Target, a YkgJ family cysteine cluster protein: MTMLLNGLPIREVGMDEQVTYRCDCCGDCCRHVKDAIMLDSIDLCHLARHFNIPASEVIDRYASAVPLDESGYPIFLLNTAGPDDACVFLRNNRCTVQAAKPRACRLYPFTAGPGKKGRELRYYLCLEKPRHFTAGQIRVGSWLREHFSDEDRLFMTGEYDVIPELSKLLRSLPQTKQKRAMTSLLFFRYLSFDPMRPFLPQYAQNNRELMQALQYLASEKEEIT

Starting nanobody, numbered sequentially along the chain: QVQLQESGGGLEQAGDSLRLSCAASGLLFSFFAMGWFRQAPGKEREFVAYISGDGSRTYYTNSVKGRFTISRDNAKNTVYLQMNSLKPEDTAVYYCARPKNFLTIFDPDDADYWGQGTQVTVSS

The predicted pose of the binder on its target:
């Protein structure tokens, strides 16, 4: 059954399914990708390490902030350029950051989403570029084992647990506290990572500290003026 | 808070045209994609048409391609569904919908913001 992820047609796939797919290095997966490639904190860390610059500089150079929803929770989308909305890392039909590709790009032609029960992921085939599906064969499970690590899975399931709670807390805060909340959120969710150290322990600690900070803000007595 | 309100439904004859409107509230209208879904009596809700936030991408279920056109006017916070060459099988309650957040998959079981629906009835 065809579904849509932010305007892109997708269908659910099983781990044992075989799909027709071959990368022919045409660069088409990196074109017409305006607002399609999210940079998560794990991606920012990989790129920061790759370029030997801070995550804040990666964001400043290569991404644009948009709100996830009415809570104002910020997400970062990879910039595009030119009339065909090509990824800023596309050059001569090749990715210039191949060794540090974002998770979404490593997983292509697949994407992942939340399972119906919590921690399991569901996987989908992206249908937008049909010429990639005329030759070759891959098995979904084999592709995911090669391109989608245990770290990636643990990160994504962590995000599906954490983001709804953060959005709920942000919505509960009075407008006078929103700027302080957003400052803490940006710091702990995106900026407070050493890219030379293991990611997941820092992710877990940062999430705990952020939740404590936001719960403290929510419990403060409101100023009368 | 996002509120969606459909209008423009009615009784039509096969071959006629009808235009549905969906008025949206909220500050982020032009950022979010919008979709039309429909539910016929005794059937599950199904996807009809989709339009990206800036209007540059559209997608249609096969049964309506070439007959229906989705559009949006971001200055008026409104999405439209132009339905031409109506058929009796187009009879349904039509809903506009917005995903819960930027990352939500549009799925009839999972969209978070729905209008109340507008009835379209097409007689033979």

All structures and binding effects here were model predictions, and experiments might show otherwise.

## Design 1: F31I and D107S

In the starting nanobody, the first baseline, CDR1 Phe31 lay against target Pro67 and CDR3 Asp107 against target Met3. Per the model, F31I with D107S probably lowered affinity, and the pair was dropped. The variant could not be placed reliably on the target. Losing an aromatic ring against proline may have mattered, but the mutations were not separated here.

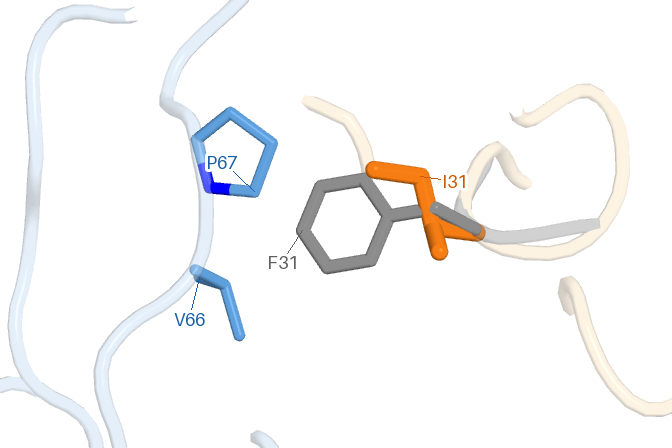
F31I overlaid on the baseline pose near target Val66 and Pro67, with the old side chain gray, the new one orange and target residues blue. Throughout, dashed lines are the polar contacts of just the one model drawn; some don't hold up in repeat predictions, and the text doesn't count them.

## Design 2: F106I

Phe106 in CDR3 rested against target Leu4, and their backbones shared a hydrogen bond. The predicted grip of the F106I variant loosened, so the baseline stood. Its binding geometry was uncertain. Isoleucine can make the same backbone bond, so the broad ring may have helped seat this stretch of the loop.

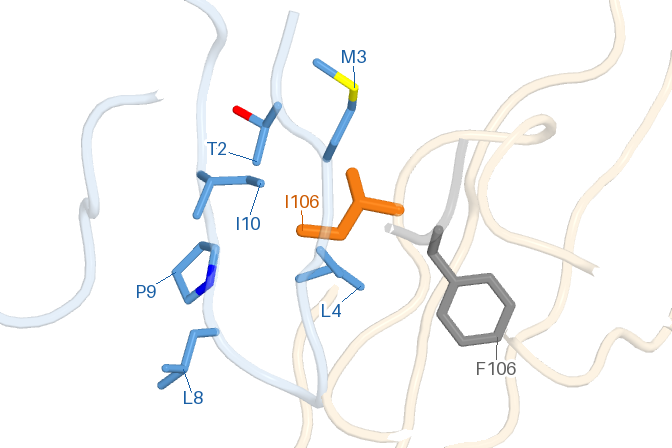
F106I overlaid on the baseline pose, with target Met3, Leu4, Pro9 and Ile10.

## Design 3: F102V

Phe102 in CDR3 touched target Asn6, Leu68, Ile75 and Leu77 and hydrogen-bonded to Leu68, backbone to backbone. With F102V in place, computed binding was about the same as for the baseline, which was retained. Val102 kept only the Leu68 contact and backbone bond, while binder Arg57 gained a hydrogen bond to the backbone of target His32. The ring's wider reach appeared dispensable.

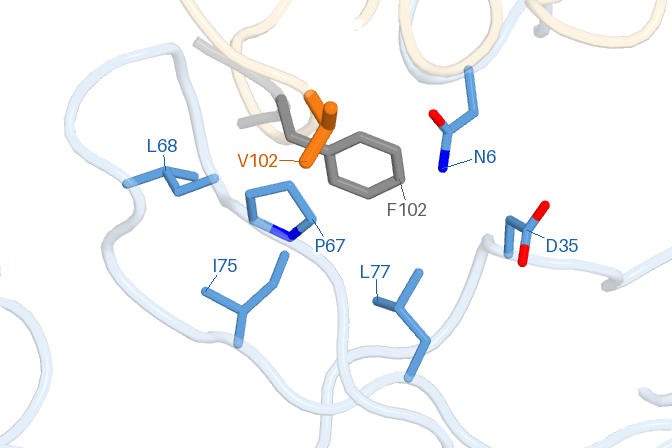
F102V among target Asn6, Leu68, Ile75 and Leu77.

## Design 4: S52N and F102V

F102V, which shortened the side chain facing target Leu68, Ile75 and Leu77, was paired with S52N at a CDR2 serine lacking any persistent target contact. The double change helped predicted binding and became the baseline. Val102 again held Leu68, and binder Arg57 gained a hydrogen bond to the backbone of target Lys34. Since F102V alone had been neutral, S52N likely made the difference. Asn52 found no lasting partner on the target, however, so its effect was presumably indirect.

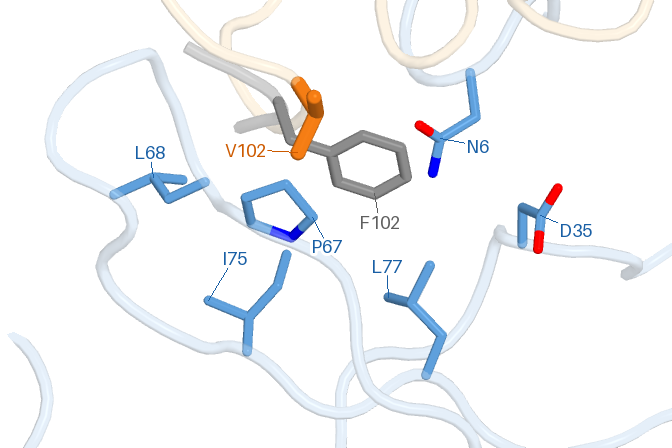
F102V with target Pro67, Leu68, Ile75 and Leu77.

## Design 5: F32Y and D107S

Phe32 in CDR1 contacted target Asp69, and binder Asp107 still met target Met3. Set against F32Y with D107S, the baseline was predicted to be by far the better binder, and it stayed. No dependable structure emerged to explain the loss. The added tyrosine hydroxyl may have been hard to accommodate, though F32Y was not tested alone.

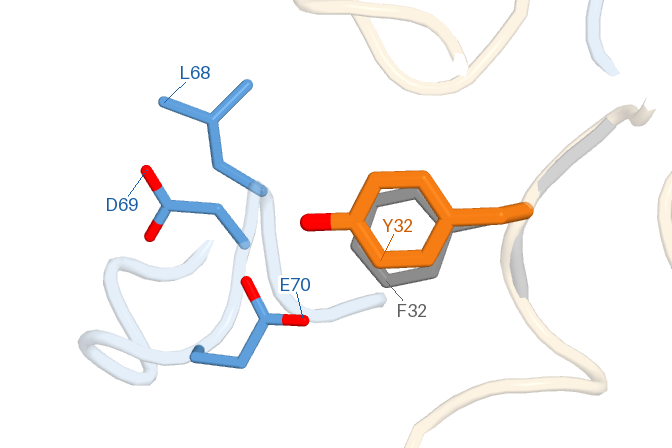
F32Y overlaid on the baseline pose beside target Leu68, Asp69 and Glu70.

## Design 6: N101Y

Asn101 in CDR3 touched target Leu68 in the baseline. According to the model, N101Y probably boosted affinity by a large margin, and it was carried forward. Tyr101 lay against both Leu68 and Asp69. Binder Val2 also reached target Glu70, binder Leu103 traded target Leu68 for Asn6 and Ala36, and binder Arg57 lost its bond to target Lys34. The aromatic ring likely covered this stretch of the target more fully than the small amide had.

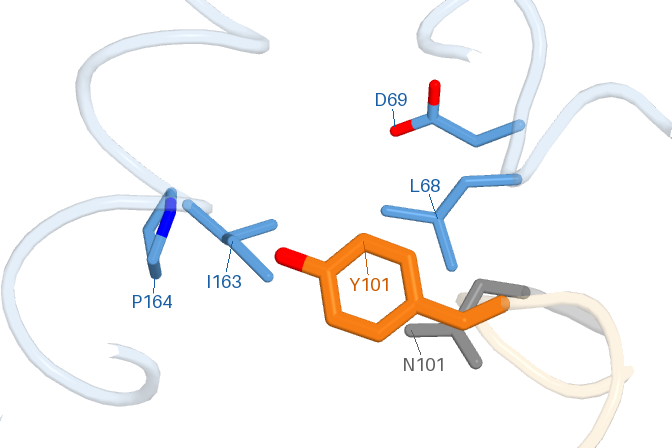
N101Y with target Leu68, Asp69, Ile163 and Pro164.

## Design 7: P108E

Pro108 in CDR3 sat against target Met1. The modelled grip of the P108E variant tightened, making it the new baseline. Glu108 only grazed Met1. Framework Phe47 of the binder picked up target Thr2, while binder Tyr50 and Leu103 let go of target Asn6. These contacts did not clearly explain the gain, although removing proline's backbone constraint may have let the loop settle better.

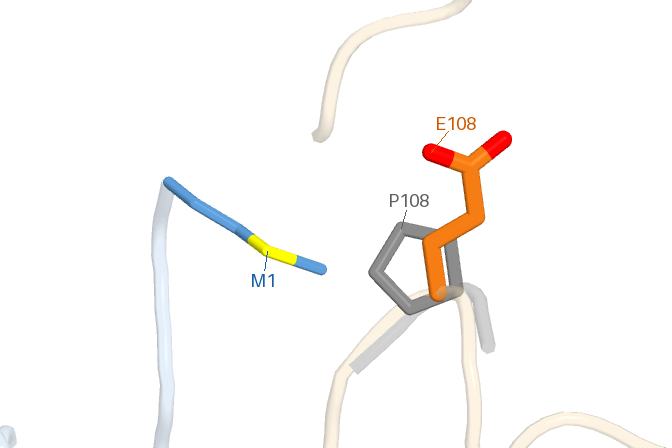
P108E next to target Met1.

## Design 8: D54G and V102I

Asp54 in CDR2 formed a salt bridge with target Lys34, close to the like charge of target Asp35, and binder Val102 held target Leu68. With D54G and V102I in place, predicted binding was far weaker than for the baseline, and neither was kept.

Gly54 had no stable target contact. Ile102 preserved the Leu68 interactions and added target Val66 and Ile75, while binder Leu28 reached target Asp69 and binder Leu103 reached target Leu77. Because position 102 had accepted both phenylalanine and valine, the lost salt bridge or glycine's flexibility seemed the likelier cause, but neither mutation was isolated.

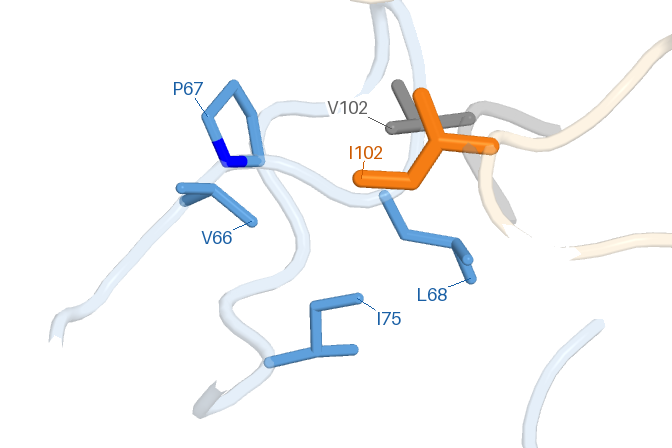
V102I among target Val66, Pro67, Leu68 and Ile75.

## Design 9: F32I and R57M

Binder Phe32 by now only brushed target Leu68, Asp69 and Glu70, while CDR2 Arg57 hydrogen-bonded to the backbone of target Asn6 and His32. Together, F32I and R57M hurt computed binding and were discarded. Ile32 made no consistent contact, Met57 lay against target Gly7 and Leu8, and binder Leu27 gained contacts with target Pro67 and Glu70, including a hydrogen bond from its backbone to Glu70. These additions may not have repaid the loss of arginine's hydrogen bonds, though removing the Phe32 ring could also have contributed.

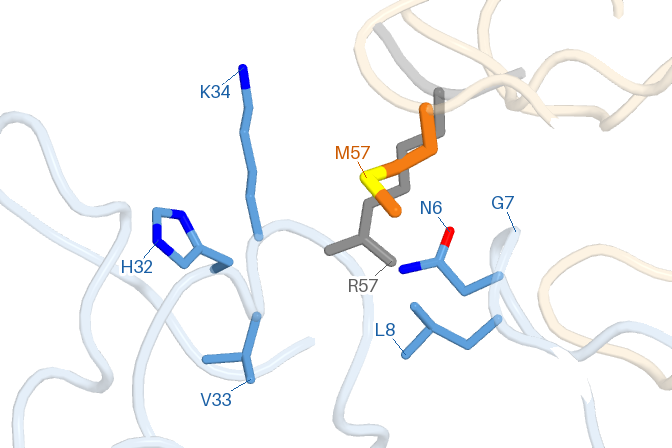
R57M with target Asn6, Gly7, Leu8 and His32.

## Design 10: R98D

Arg98 in CDR3 made a salt bridge with target Glu70. The baseline was expected to bind far better than the R98D variant, so arginine stayed. The model could not settle on a bound arrangement. Reversing the charge probably replaced attraction to Glu70 with repulsion, in a region where target Asp69 added further negative charge.

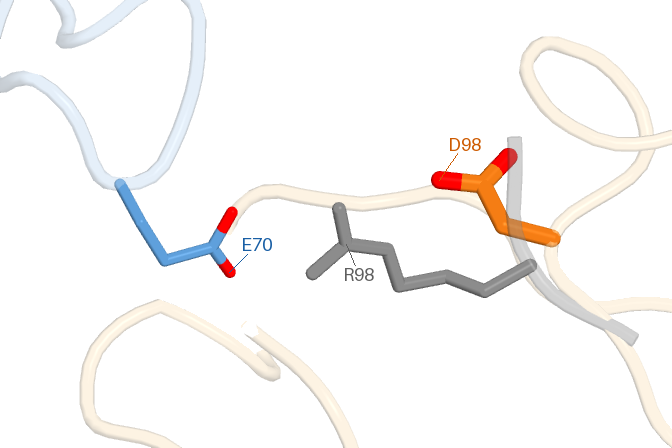
R98D overlaid on the baseline pose near target Glu70.

## Design 11: F32K and I105D

Binder Phe32 skimmed target Leu68, Asp69 and Glu70, and CDR3 Ile105 nestled against target Ile10 and Tyr124. Per the model, F32K with I105D probably lowered affinity sharply, and the baseline was unchanged. The complex was too uncertain to read contacts from. Pressing a carboxylate against hydrophobic side chains would likely have been costly, but the lysine may have shared the blame.

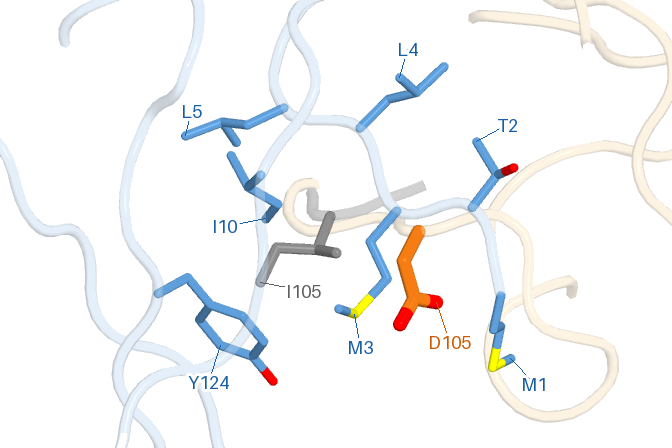
I105D overlaid on the baseline pose, with target Met3, Leu5, Ile10 and Tyr124.

## Design 12: L103N

Leu103 in CDR3 leaned on target Met38. The predicted grip of the L103N variant neither tightened nor loosened, and leucine was retained. Asn103 made only glancing contact with target Asn6, Asp35, Ala36, Met38, Ile75 and Leu77. This mix of polar and nonpolar neighbours may have suited an amide about as well as a hydrocarbon.

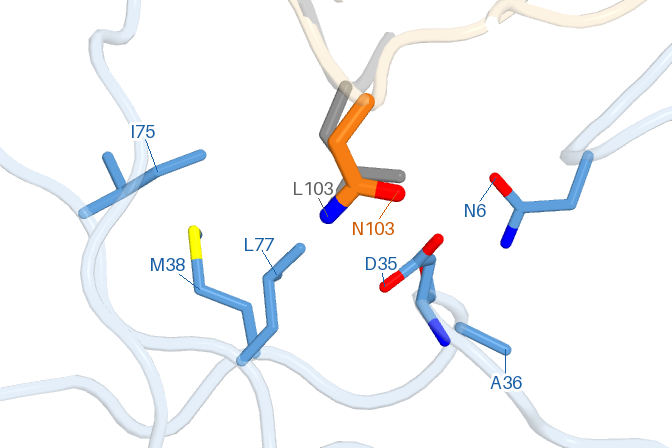
L103N among target Asn6, Asp35, Ala36 and Met38.

## Design 13: D107S

Binder Asp107, in contact with target Met3, was this time mutated alone. With D107S in place, modelled binding was stronger than for the baseline, and the mutation was adopted. Ser107 still touched Met3, so the contacts offered no clear explanation, but a small neutral group may have been easier than a charge to hold beside methionine. The result cast suspicion on F31I and F32Y in designs 1 and 5, although those had different baselines.

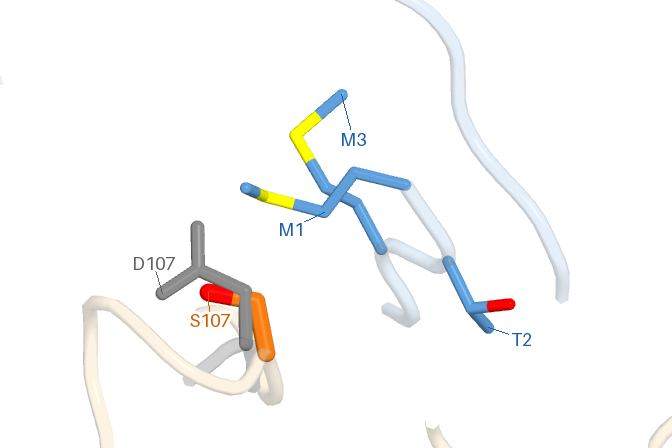
D107S beside target Met1, Thr2 and Met3.

## Design 14: Y59E

Tyr59 in CDR2 lay across target Leu4 and Pro9. The Y59E change hurt predicted binding and was not kept. Glu59 still reached Leu4 but lost Pro9. A flexible, charged side chain was probably a poorer cover for this nonpolar patch than a flat ring.

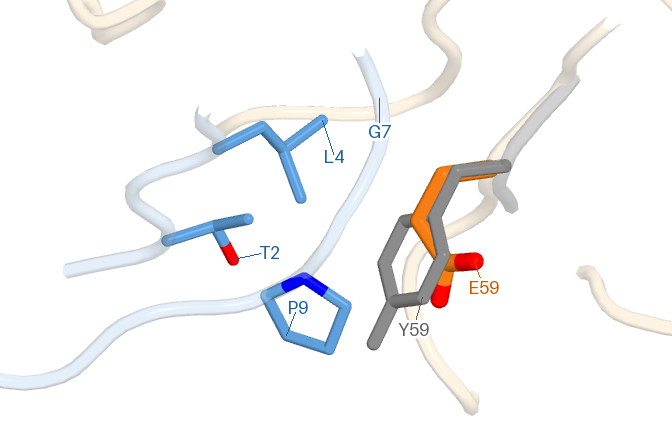
Y59E with target Thr2, Leu4, Gly7 and Pro9.

## The final design and the target's preferences

Design 13 was the best overall. It carried S52N, N101Y, F102V, D107S and P108E, had a confidently modelled interface, and was predicted to bind far better than the starting nanobody.

Final sequence: QVQLQESGGGLEQAGDSLRLSCAASGLLFSFFAMGWFRQAPGKEREFVAYINGDGSRTYYTNSVKGRFTISRDNAKNTVYLQMNSLKPEDTAVYYCARPKYVLTIFSEDDADYWGQGTQVTVSS

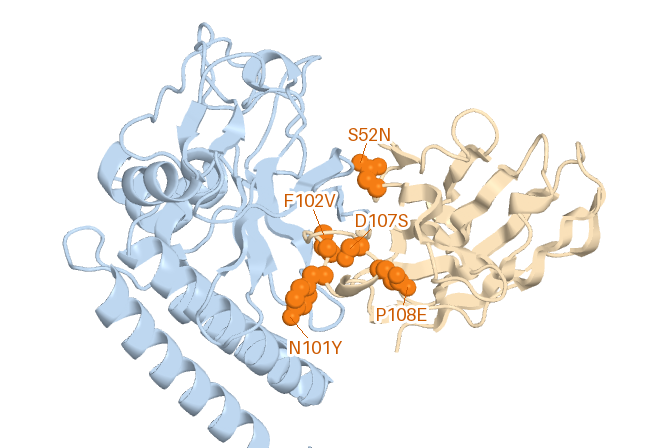
The whole final complex, with the target pale blue, the binder pale orange and side chains that differ from the start as orange spheres.

The predictions favored a binder that engaged two main stretches of the target. Along target Pro67 to Glu70, they preferred tyrosine at binder position 101, a positive charge at 98 facing Glu70, and probably phenylalanine at 31. Position 102 supplied a backbone hydrogen bond to target Leu68, for which valine sufficed.

Near the target's N terminus, they favored aromatic rings at binder positions 59 and 106, a small neutral residue at 107, glutamate over proline at 108, and probably a hydrophobic side chain at 105 against target Ile10 and Tyr124. Binder Phe47 and Tyr50 also covered target Leu4 but were never varied. In CDR2, Asn52 appeared helpful, and Asp54 and Arg57 seemed worth keeping for their bonds to target Lys34 and the target backbone, though that evidence came from paired mutations. Binder position 103 accepted either leucine or asparagine.

The predictions argued against an acid at binder position 98 or 59 and against isoleucine at 106. Less certainly, they also disfavored an acid at 105, glycine at 54 and replacing Phe32.